# Side-chain requirements of a minibinder against a Halomonadaceae zeta toxin family protein

The surface covered by the binder centred on an exposed β-strand edge of the target, a zeta toxin family protein from Halomonadaceae. Helices and loops flanked this edge, presenting aromatic and aliphatic side chains among polar ones. The binder was a miniprotein of 69 residues. Nothing was assayed, and all structures and effects on binding described here were predicted by a model.

Target sequence: MNQRSPPILHLLVGVNGAGKTTFYYHQIKPRAKVAFINADEMQKQRWPDETANPQRSYEAASIAEKQRAKLIKQGKSFATETVFSHPSKLELIRDAQRSGFMVVLYHIHVATPELARKPCS

Starting binder sequence: MSRKRPRIIVIIPPPLDEEDREEGERIGRAIVRFLRRELGTRVPRADQEAIDENPDIIVPPGSRYVVED

In the starting complex, binder residues R7, I9 and I11 formed backbone hydrogen bonds with target V103, L105 and H107, pairing the binder's first strand with the target's. The binder's first helix laid I27 and I31 against target H107, and F34, L35, E38 and L39 against a patch formed by target F84, L90, I93 and R94. A later binder loop placed I57 on target M102 and V104, I58 on target I28 and R31, and P60 on target F23 and Q27.

Each variant was made from, and compared with, the working design, meaning the best design up to that point. All substitutions were in the binder.

## 1. R5Y+P6A+L39E

After R5Y+P6A+L39E, the binder was predicted to hold the target far more loosely than the starting design did. The variant could not be placed reliably, so its contacts were unknown. Binder R5 and P6 had only grazed the target, whereas L39, in the first helix, had rested against target L90, I93 and R94. A carboxylate in that largely nonpolar patch was a plausible cause, although the loop substitutions may have contributed. The starting design was retained.

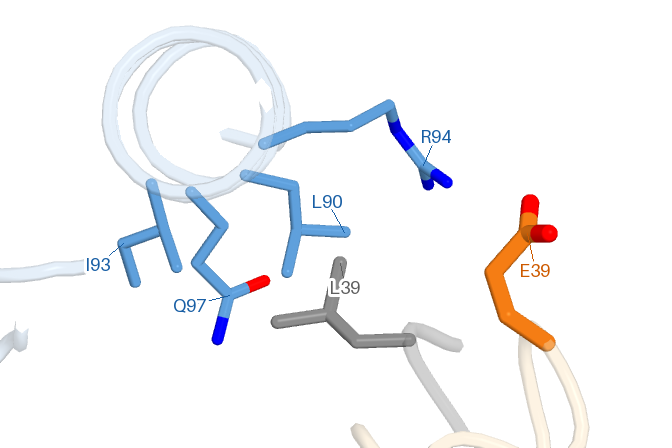
L39E, laid onto the earlier design's pose, with the old side chain in gray, the new one in orange and target L90, I93, R94 and Q97 in blue. Here and below, any dashes link polar atoms that lie close in one sampled model; some don't hold up in repeat predictions, and the text doesn't count them.

## 2. G24A+F34L+A50I

G24A+F34L+A50I was expected to strengthen the complex, and became the working design. In the first helix, A24 settled against target H109, which glycine had scarcely reached; alanine also generally favors helix formation. L34 kept the contact with target F84 but gave up L90, and binder D20 lost its hydrogen bond to the backbone of target A111. Position 50, in the second helix, made no lasting contact in either form. The gain could not be assigned to any one substitution.

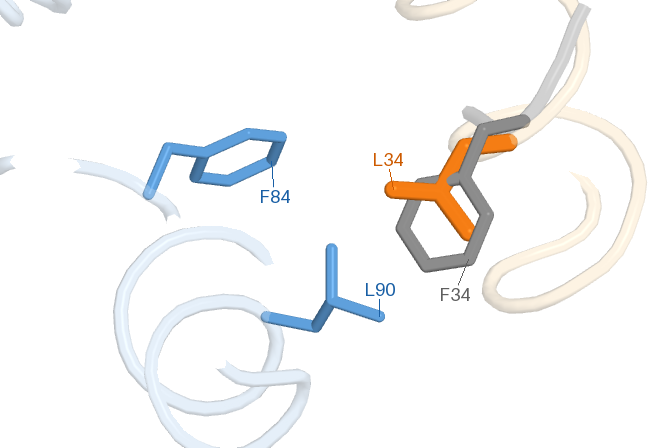
F34L beside target F84 and L90.

## 3. I12V+L16R

For I12V+L16R, the model indicated improved binding, and both substitutions were carried forward. In the loop following the first strand, V12 rested on target H107, which the larger isoleucine had only brushed. Position 16 had no persistent target contact before or after, and binder I57 lost its contact with target M102. A better fit of valine, or a more suitable polar residue at position 16, might have explained the result.

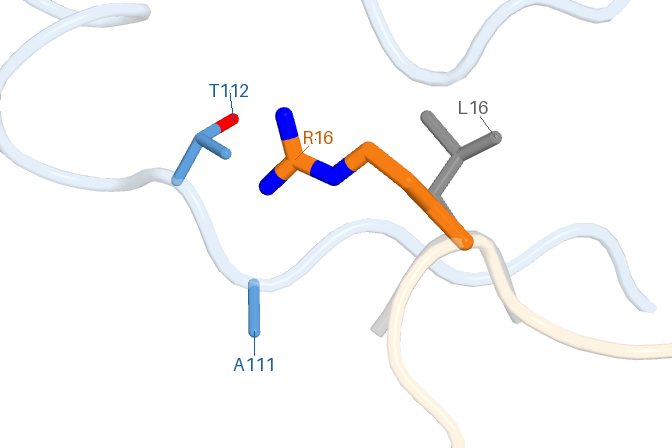
L16R with target A111 and T112.

## 4. A24T+L35I

Between A24T+L35I and the working design, the predicted advantage lay heavily with the working design. T24 lost alanine's close contact with target H109, while I35 exchanged leucine's marginal contacts with target F84, L90 and I93 for an equally faint one with L105. Binder I8 also shifted from target V103 to Q97. Both new residues were β-branched, which may have strained the first helix or altered how it sat.

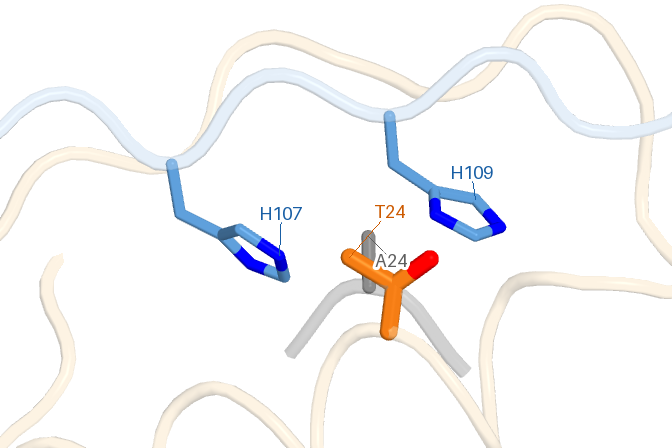
A24T beside target H107 and H109.

## 5. I9F

The next substitution, I9F, tended to leave predicted binding alone and was not adopted. This strand position kept its backbone hydrogen bonds to target V103 and L105, while its side chain moved from target V104 to M102. The backbone pairing appeared to matter more than the choice between these two hydrophobic side chains.

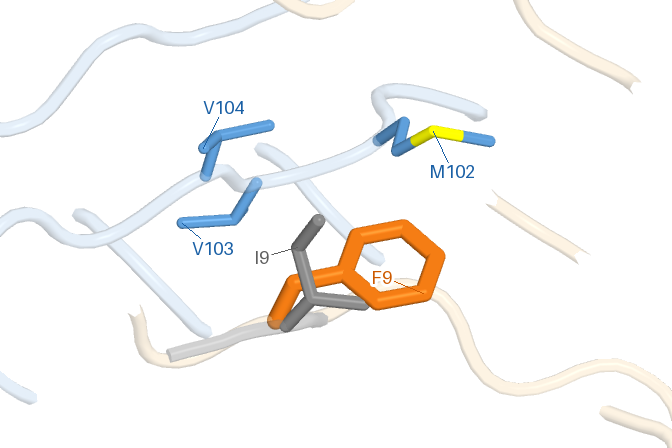
I9F alongside target M102, V103 and V104.

## 6. R7V+N54M+P60M

After R7V+N54M+P60M, the modelled hold on the target was much looser, and the variant was discarded. No dependable binding geometry emerged. Of the three loop residues, R7 had contacted target M102 and paired with the backbone of V103, N54 had lain at the fringe of the site, and P60 had rested on target F23. Losing arginine's long side chain or proline's rigid ring could have been costly, but the effects were not separable.

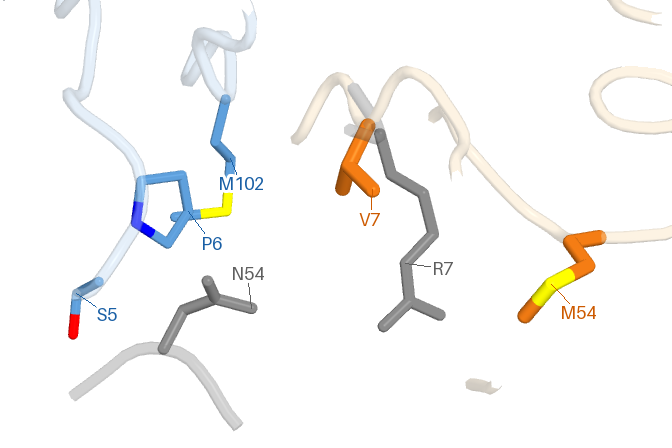
R7V and N54M with target S5, P6 and M102.

## 7. I9F+G28A+D56A

I9F+G28A+D56A was expected to leave the strength of the complex essentially unchanged, so the working design stood. F9 again traded target V104 for M102, and loop residue 56 remained peripheral. In the first helix, A28 made firmer contact with target H107, while binder I31 moved from target L105 to F84. Contacts thus seemed to be redistributed without net benefit.

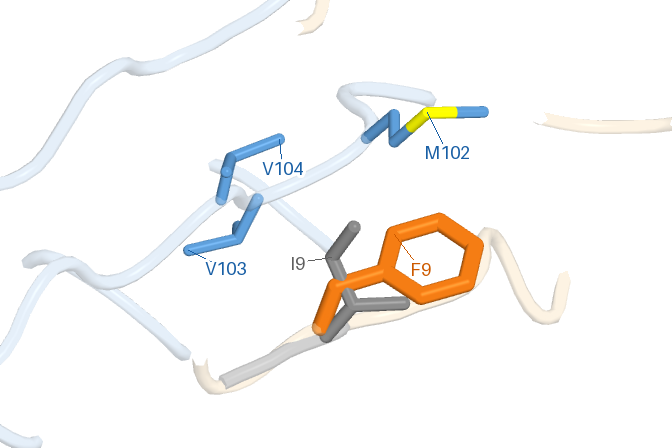
I9F with target M102, V103 and V104.

## 8. Y65Q

For Y65Q, the model returned greatly improved binding, and this variant became the working design. Neither tyrosine nor glutamine at this loop position made a sustained contact with the target. Elsewhere, binder I57 regained target M102, but the contacts did not explain so large a gain. An indirect effect on the binder's own conformation was possible.

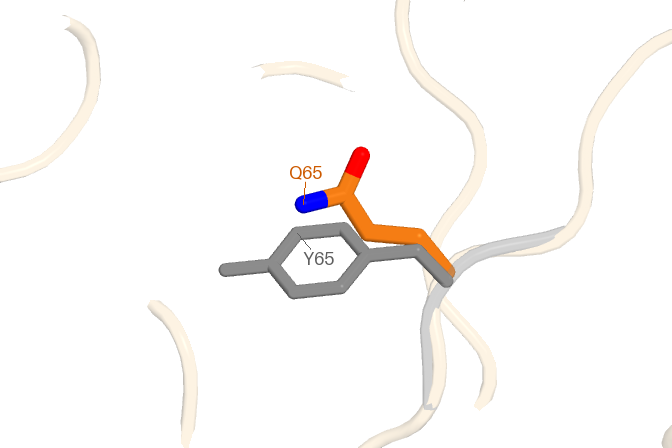
Y65Q, with no target residue near enough to be drawn.

## 9. D20F

Comparing D20F with the working design gave the latter a large predicted advantage. D20, in the first helix, had lain against target H109, and with phenylalanine the model found no credible arrangement of the complex. The bulky ring may have been too large for the space beside that target loop.

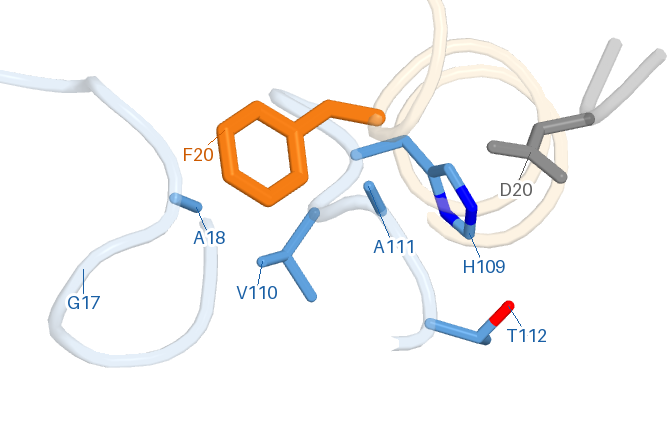
D20F, laid onto the earlier design's pose, with target G17, A18 and H109 to T112.

## 10. T41V+I58P

The pair T41V+I58P tended to worsen predicted binding and was set aside. Valine resembles threonine in shape but lacks its hydroxyl, and loop residue 41 lost its hydrogen bond to target Q97. Nearby, binder L39 parted from target R94. P58 preserved the contacts with target I28 and R31 and the backbone hydrogen bond to Y106, and added Q27. The missing hydrogen bond offered one explanation, although proline could also have constrained its loop unfavorably.

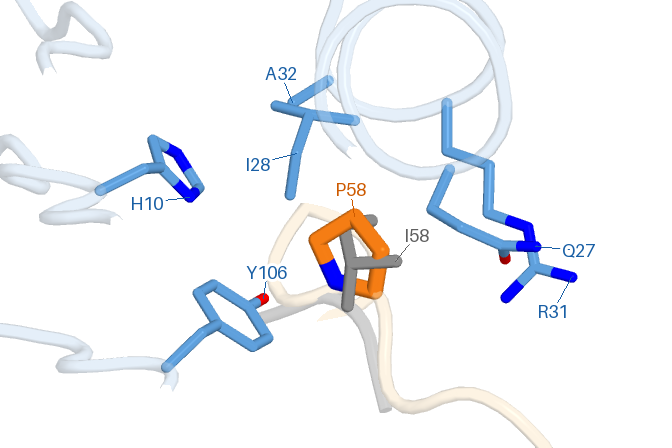
I58P among target H10, Q27, I28, R31, A32 and Y106.

## 11. A24G+I58P

After A24G+I58P, the binder was computed to grip the target far more loosely than the working design, which was kept. P58 made the same contacts as in the preceding variant. G24 formed a backbone hydrogen bond to target H107 but no longer lay against H109, and binder V12 lost its contact with target H107. The deeper loss than with T41V+I58P suggested that the alanine methyl group mattered, though A24G was not examined alone.

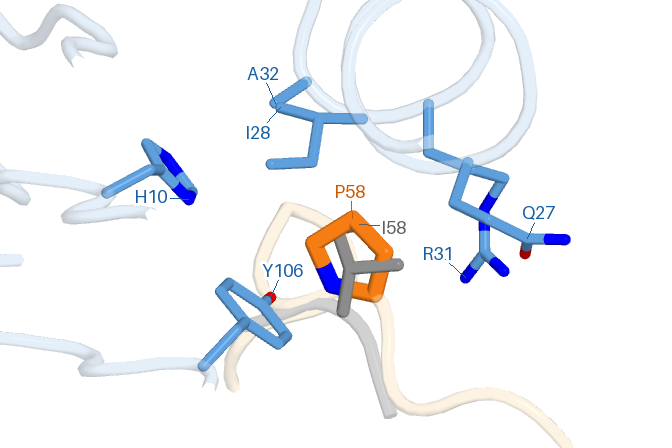
I58P with target Q27, I28, R31 and Y106.

## 12. R5H+P60D

R5H+P60D was expected to weaken the complex severely and was rejected. The position of the variant on the target remained uncertain. Binder R5 had hydrogen-bonded to the backbone of target R4 and contacted target P6, while binder P60 had covered target F23 and Q27. Aspartate would be a poor partner for an aromatic face, and a second large loss involving P60 pointed toward that position without isolating it.

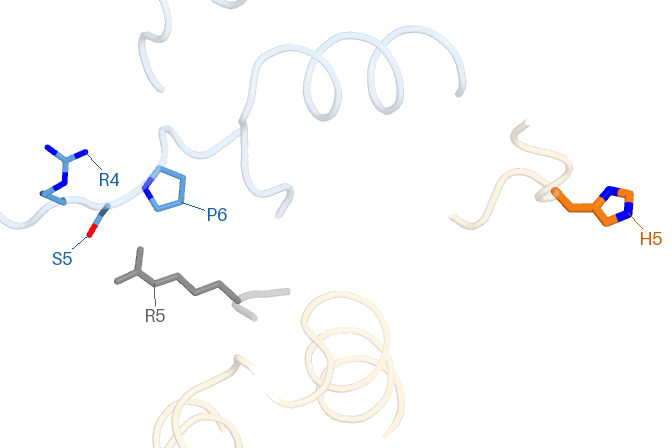
R5H, laid onto the earlier design's pose, beside target R4, S5 and P6.

## 13. R5L

For R5L, the model showed essentially unaltered binding, and arginine was retained. Leucine gave up the hydrogen bond to target R4, kept target P6 and reached M102. Nonpolar contact may have compensated for the lost bond. Because arginine appeared dispensable, P60D and L39E became likelier causes of the earlier losses, although histidine and tyrosine need not behave like leucine.

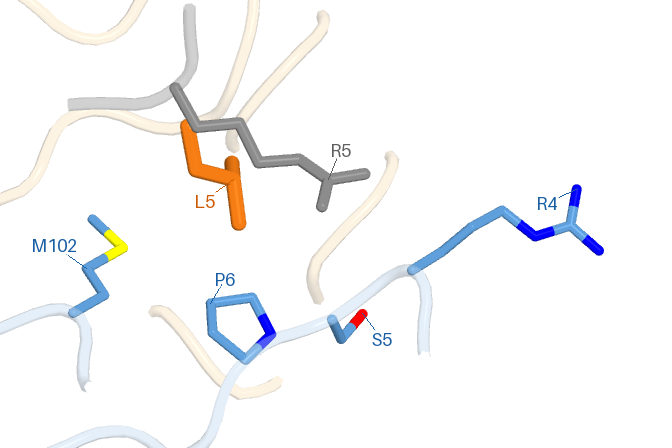
R5L with target R4, S5, P6 and M102.

## 14. I8W+V12Y+E23V

Set against I8W+V12Y+E23V, the working design kept a wide lead in predicted binding. On the strand, W8 extended beyond target V103 to I93 and Q97, while Y12 and V23 still met target H107 and H109, respectively. Despite further new contacts, binder I31 left target L105, and binder T41 lost its hydrogen bond to target Q97. The larger aromatic residues may have displaced their neighbours, so that touching more of the target did not mean fitting it better.

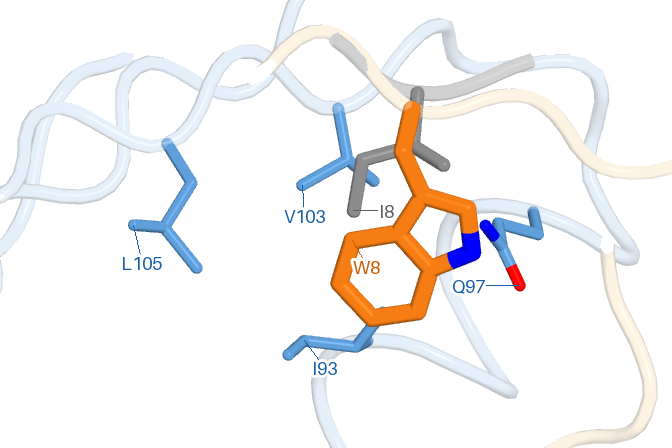
I8W beside target I93, Q97, V103 and L105.

## 15. A24N+L34Y

The combination A24N+L34Y tended to worsen modelled binding and was not kept. N24 stayed against target H109, and Y34 reached target L90 as well as F84, as the original phenylalanine had. However, binder V12 lost target H107, and binder I9 lost target M102. Larger, more polar residues on the helix may have disturbed the seating of the strand and its adjoining loop.

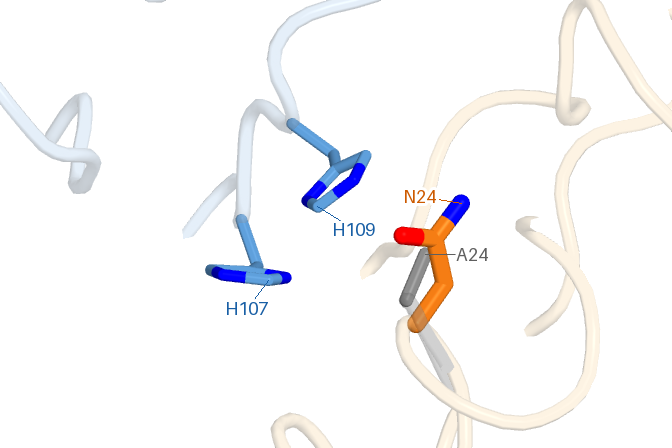
A24N beside target H107 and H109.

## 16. D20S+D56N

After D20S+D56N, the binder was predicted to hold the target about as tightly as the working design, which remained in place. S20 only skimmed target H109 and A111, and N56, like aspartate, lay loosely near target I8, H10, R31 and A32. Neither negative charge seemed necessary, consistent with bulk having been the difficulty in D20F.

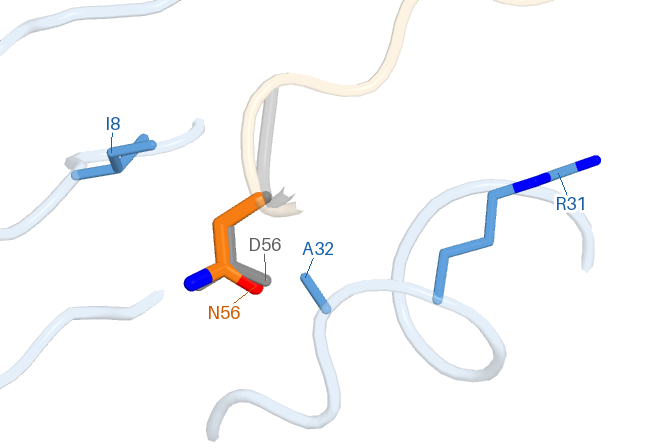
D56N with target I8, R31 and A32.

## The resulting design and the preferences of the target

The best design was variant 8, which carried I12V+L16R+G24A+F34L+A50I+Y65Q. It was predicted to bind far better than the starting design, with a confidently modelled interface.

Final binder sequence: MSRKRPRIIVIVPPPRDEEDREEAERIGRAIVRLLRRELGTRVPRADQEIIDENPDIIVPPGSRQVVED

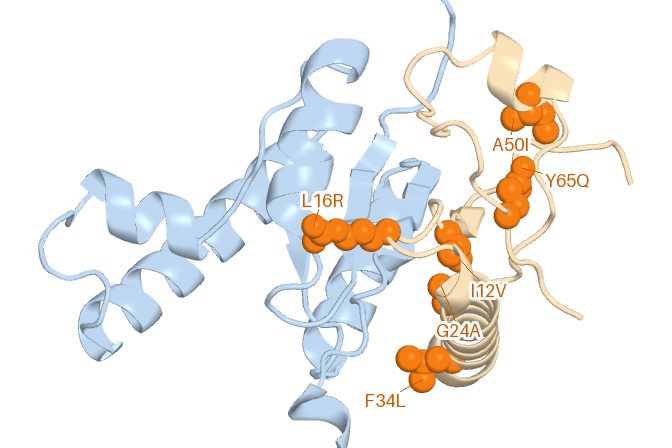
The whole final complex, with the target in pale blue, the binder in pale orange and side chains that differ from the start as orange spheres.

The predictions favored a binder that paired with target V103, L105 and H107 through the backbone of its residues 7, 9 and 11. Moderately sized aliphatic side chains suited this segment, including I8 and V12, although position 9 also accepted phenylalanine. Along the first helix, the favored arrangement placed a small alanine at 24 against target H109, isoleucines at 27 and 31 against target H107, and leucines at 34 and 39 on the patch around target F84 and L90. In the loops, it kept the T41 hydroxyl for target Q97, I58 for target I28 and R31, and P60 for target F23. Away from the interface, glutamine was strongly preferred to tyrosine at 65, the only gain traced to a single substitution.

The predictions most directly disfavored a bulky ring at binder position 20, where aspartate or serine sufficed. Less certainly, because the substitutions came in combination, they argued against acidic residues at 39 or 60, large aromatics at 8 and 12, proline at 58, loss of the hydroxyl at 41, and replacement of the alanine at 24.